User: My target is a YCII-related domain-containing protein from Sphingomonadales, or possibly one domain of it: MLIISLTYVAPVEGVDALLDEHVRWLKRGHEAGHFIAWGRKVPRTGGVIFAHGDRAAVEALASTDPFVANGVAEVEVIEFVPTFAAEGLERLTQ

The starting design is a 63-residue minibinder: SNSEELKRLAESLLEKAENDVKAAAEAGKIFRALMREARAEGDEEAIEVLREEGRRLIPIVER

What is the site like?

Advisor: It is mostly helical, mixing small and nonpolar side chains with polar ones. All structures and binding outcomes here are computed predictions, not measurements.

On binder helix 2, V21 and A25 rest on the target's A56, A57 and A60 patch, while K29, R32, R36 and R39 make polar contacts. On helix 3, L57, I58 and V61 surround target T64, and E62 pairs with target R28.

User: Does R32V with I58E bring about stronger binding than the starting design's?

Advisor: No, predicted binding weakens sharply. Binder R32 hydrogen-bonds to target S63 and lies against V68 and V75, while binder I58 covers target T64. The variant has no reliable placement, and this trial cannot separate the two edits.

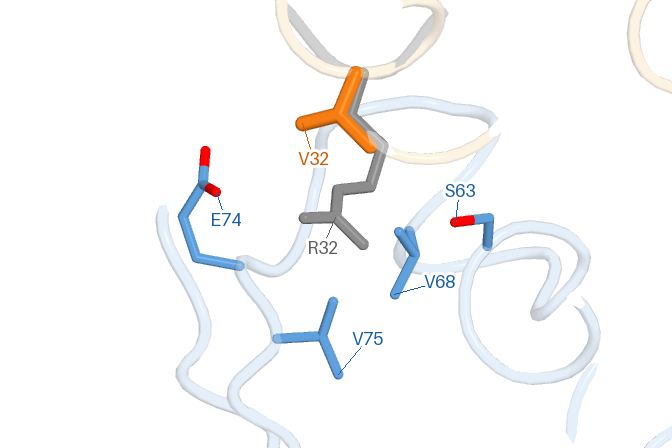
R32V overlaid on the earlier pose near target S63, V68 and V75, with the old side chain gray, the new one orange and target residues blue. Each close-up shows one of several predicted models, with close polar atoms joined by dashes; the text follows the consensus of the predictions, so the two can differ.

User: Will G28T with R32N let the binder engage the target more strongly?

Advisor: No, far less strongly, by prediction. Binder G28, on helix 2, grazes target S63. Threonine may crowd that spot, and asparagine lacks the reach of binder R32, but no dependable complex emerges to show either effect.

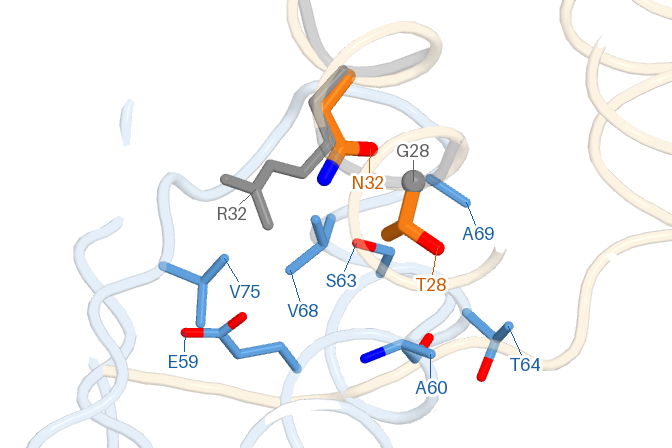
G28T and R32N overlaid on the earlier pose near target A60, S63 and V68.

User: Does G28H alone hurt binding?

Advisor: Yes, it hurts predicted binding badly, leaving no convincing fit. Both variants that enlarge this glycine fare poorly, suggesting little room beside target S63.

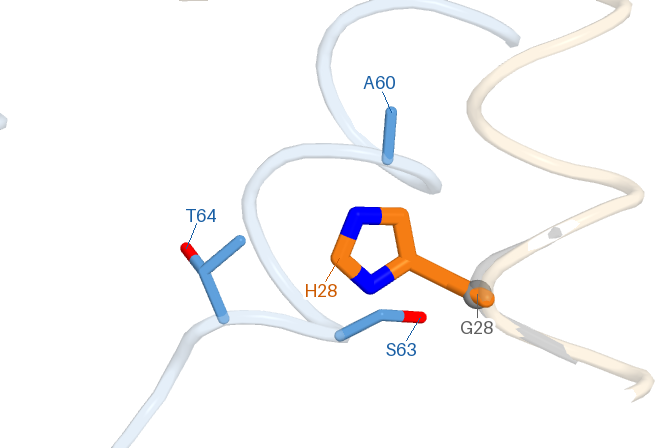
G28H overlaid on the earlier pose near target A60, S63 and T64.

User: Does the E62L variant bind less or more avidly than the best design so far?

Advisor: Less avidly, as modelled. Leucine touches target R28 and L61 but cannot keep glutamate's salt bridge to R28. Binder R55 gains a bridge to target E21, while binder A25, K29 and V61 lose contact with target A60, E59 and T64, respectively. Leaving R28 without a charged partner plausibly contributes.

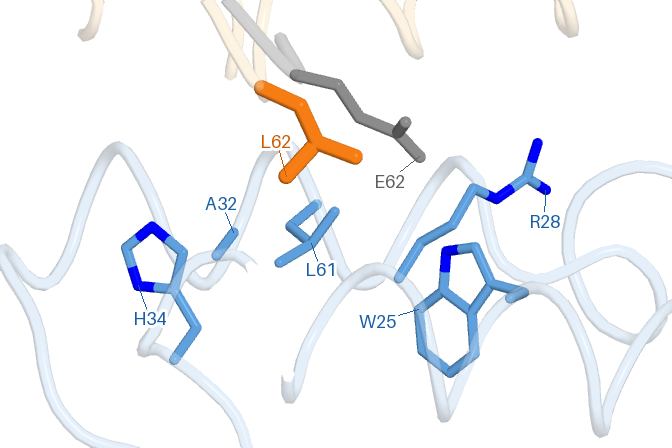
E62L beside target R28 and L61.

User: Is R36H with R51E an improvement or a regression?

Advisor: A large predicted regression, with no trustworthy placement. Binder R36 forms a salt bridge with target E74, and R51, on helix 3, hydrogen-bonds to target N70. Losing either long, positive side chain could be responsible.

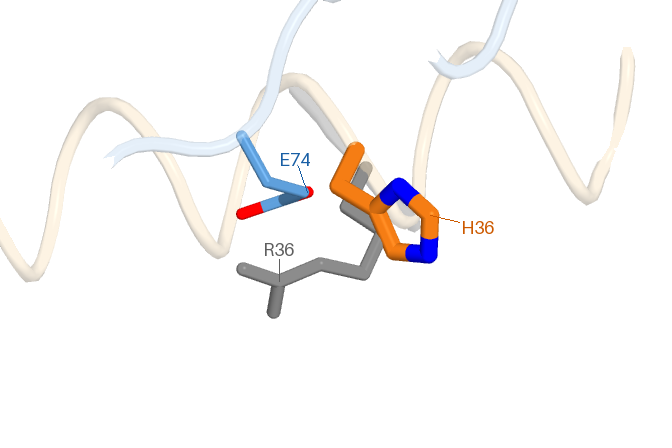
R36H overlaid on the earlier pose near target E74.

User: What does I58E alone do to the strength of the complex?

Advisor: It greatly weakens the predicted complex, whose arrangement becomes uncertain. A charge replaces the nonpolar contact with target T64. Partly burying a carboxylate is costly without a partner, and target R28 may already be occupied by binder E62.

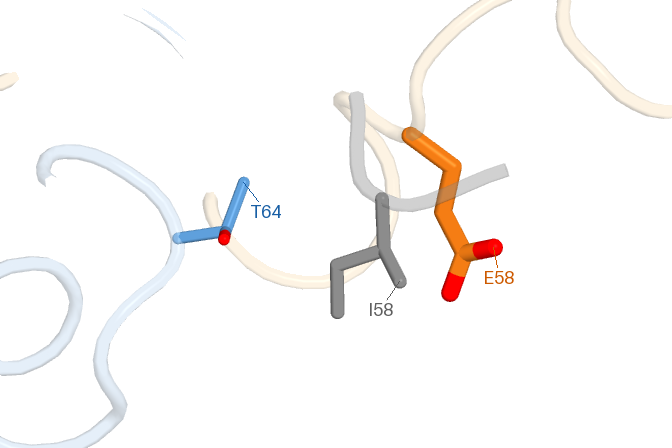
I58E overlaid on the earlier pose near target T64.

User: Does R39Y bring about stronger binding?

Advisor: No, computed binding falls steeply, with no credible docking. Binder R39 hydrogen-bonds to the backbone of target N70 and touches G71. A rigid aromatic ring probably cannot reproduce that flexible reach.

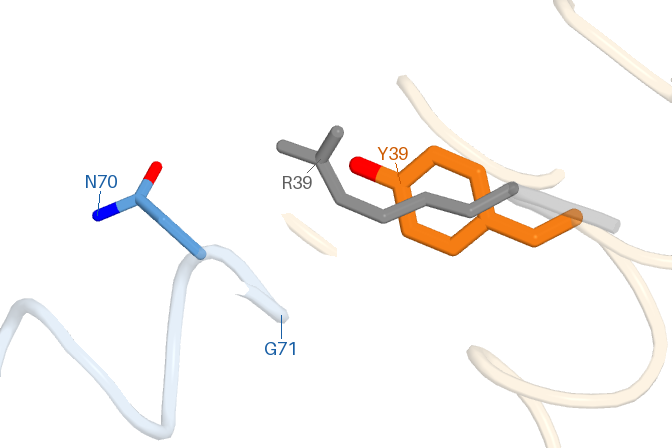
R39Y beside target N70 and G71.

User: Will I58L let the binder engage more strongly?

Advisor: No, about as strongly in the prediction. Leucine keeps the contact with target T64, as suits a similar nonpolar side chain. A new bridge from binder R55 to target E21 brings no evident gain, and the starting design remains the best design so far.

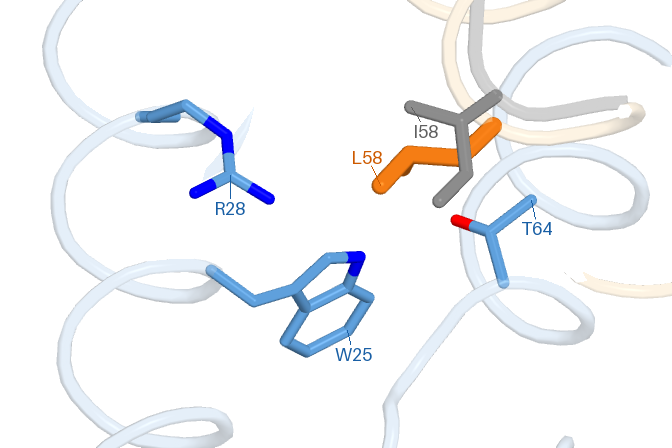
I58L beside target W25, R28 and T64.

User: Does M35L hurt binding?

Advisor: Yes, it is predicted to hurt. Binder M35, on helix 2, only brushes target A69, N70 and G71, whereas leucine settles against N70. These contacts do not explain the loss.

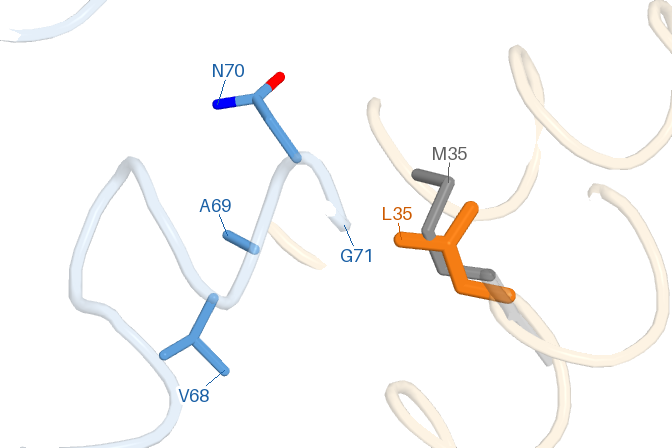
M35L beside target A69, N70 and G71.

User: Does the A24Y variant bind less or more avidly?

Advisor: Far less avidly, by prediction, with no reliable fit. Binder A24, on helix 2, just reaches target A60. A bulky ring there may hold the helices apart.

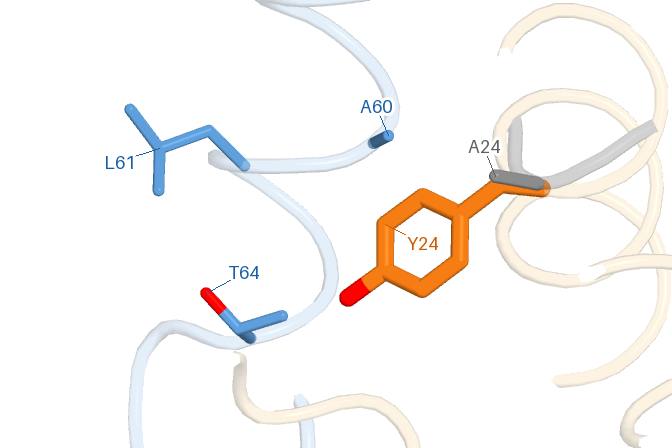
A24Y beside target A60, L61 and T64.

User: Is I58E together with E62L an improvement or a regression?

Advisor: A predicted improvement, and both edits carry forward. Binder E58 takes over the salt bridge to target R28 while still touching T64, and binder L62 meets target L61. Binder V61 shifts from target T64 toward A57, and binder A25 and K29 lose target A60 and E59.

Each edit alone is harmful, so their benefit depends on the pairing. Probably E62L frees target R28 to pair with E58, which in turn replaces the bridge that leucine cannot make.

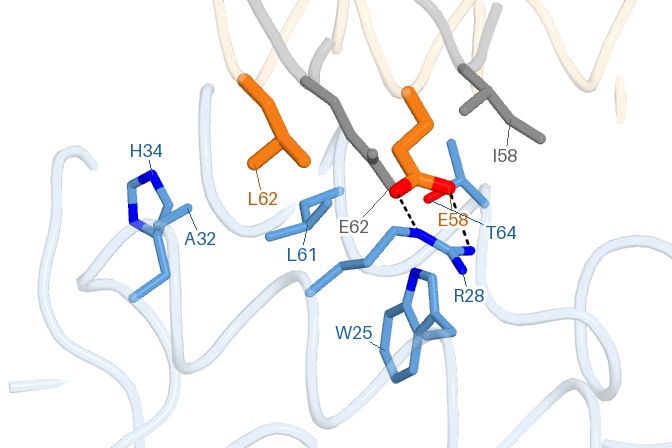
I58E and E62L beside target R28, L61 and T64.

User: What does adding R32V and P59E do to the complex?

Advisor: It strengthens the modelled complex, giving a new best design so far. Binder V32 keeps arginine's contacts with target S63 and V68 but lets go of V75. Position 59, on helix 3, has no consistent target contact before or after, though replacing proline may steady the helix. Binder L62 gains target R28, and V61 loses target A60. Neither edit can be credited alone.

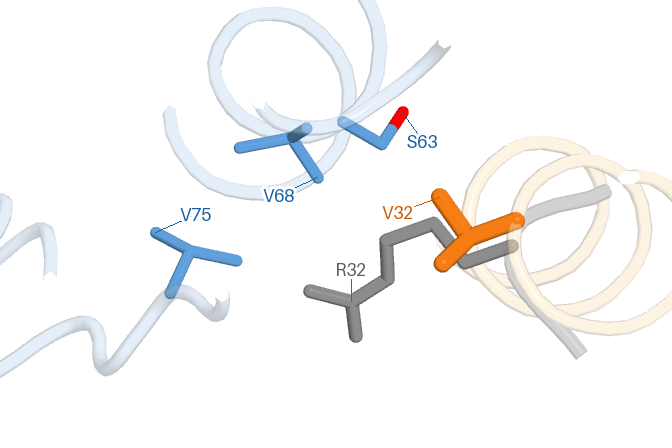
R32V beside target S63, V68 and V75.

User: Does G54N bring about stronger binding?

Advisor: No, predicted binding is about level with the best design so far, so the edit is dropped. Binder G54, on helix 3, skims target T64. Asparagine also reaches S63 and A69, but all three contacts are glancing.

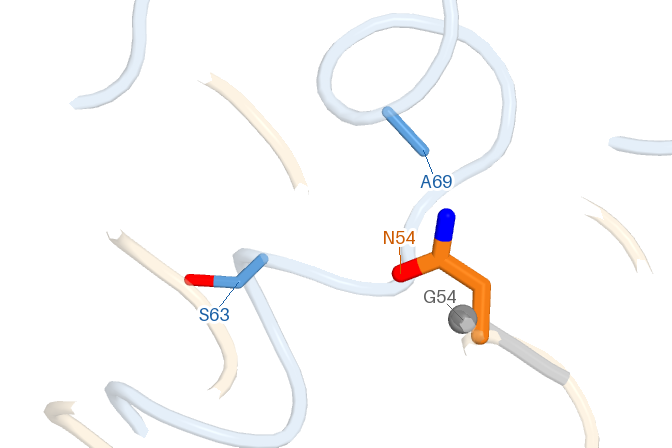
G54N beside target S63 and A69.

User: Will E58I with L62E let the binder engage more strongly?

Advisor: No, far less strongly, as computed, and with no dependable placement. The edits remove binder E58's bridge to target R28 and L62's contacts with target R28 and L61. This same pair docks in the starting design, which suggests that the benefit of R32V with P59E depends on the rearranged pair.

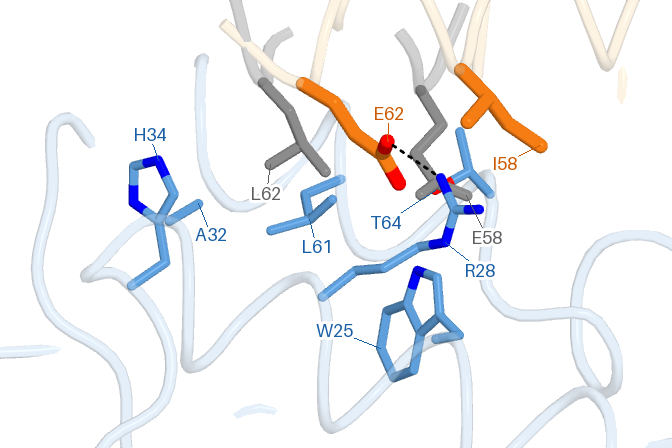
E58I and L62E beside target R28, L61 and T64.

User: Does G54I hurt binding?

Advisor: No, it is predicted to help, and it carries forward. Isoleucine sits firmly against target T64 and A69, apparently filling space that glycine leaves empty and polar asparagine fits poorly. The gain comes although binder R39 loses its hydrogen bond to target N70's backbone and binder R51 loses a bridge to target E21.

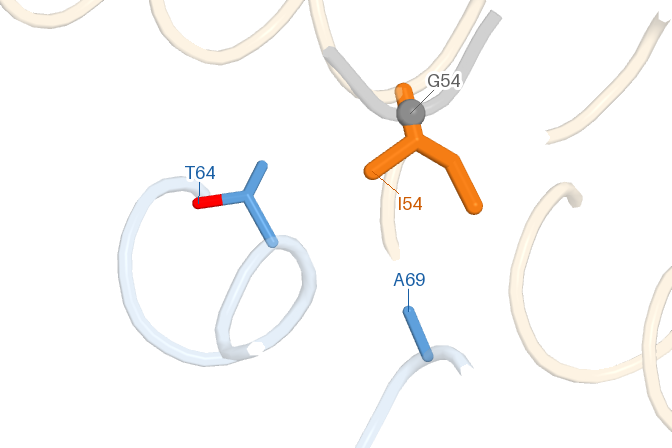
G54I beside target T64 and A69.

User: Does the E58T variant bind less or more avidly?

Advisor: Much less avidly, by prediction. Threonine touches and hydrogen-bonds to target T64 but gives up the bridge to R28. Binder E59 pairs with R28 instead, and V61 moves from target A57 to L61. It seems to matter which position supplies the charge.

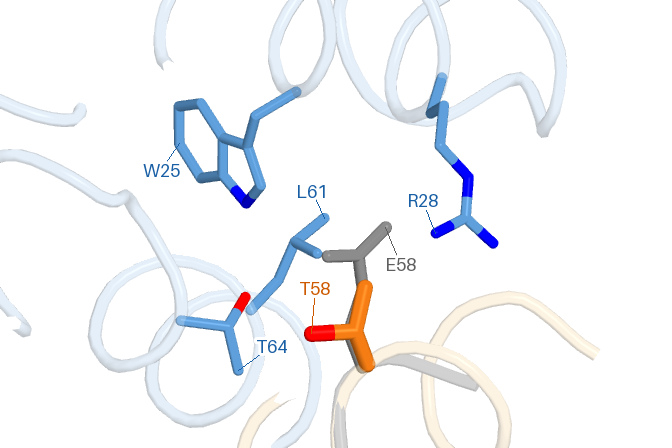
E58T beside target R28, L61 and T64.

User: Which design is best overall?

Advisor: The one carrying R32V, G54I, I58E, P59E and E62L: SNSEELKRLAESLLEKAENDVKAAAEAGKIFVALMREARAEGDEEAIEVLREEIRRLEEIVLR

It is predicted to bind far better than the start, with a confidently modelled interface.

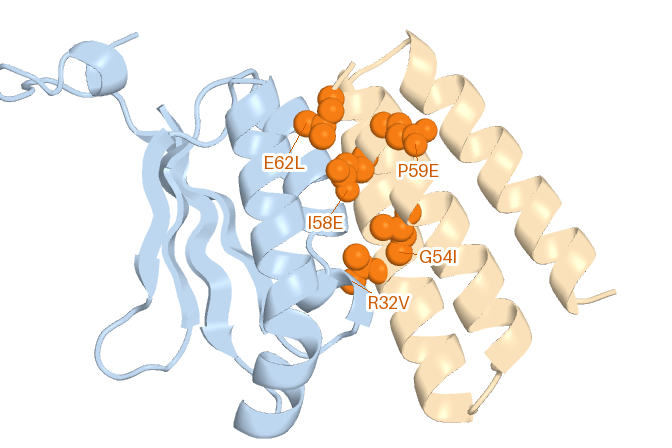
The final complex, with the target pale blue, the binder pale orange and side chains that differ from the start as orange spheres.

User: What does this target want from a binder?

Advisor: The predictions favor a largely nonpolar helix 3 face with one well-placed charge, E58, paired with target R28. Around it, binder I54 and L57 cover target T64, I54 also reaches A69, V61 meets target A57, and L62 lies against target R28, A32 and L61. Glutamate at 58 and leucine at 62 are favored as a pair.

On helix 2, they favor compact V21 and A25 against target A56, V32 against target S63 and V68, and arginine at 39 to hydrogen-bond with target N70. Valine at 32 is supported only alongside E58, E59 and L62.

They disfavor bulk at binder positions 24 and 28, leucine at 35, tyrosine at 39, and R36H combined with R51E. They also disfavor glutamate at both 58 and 62, or at neither.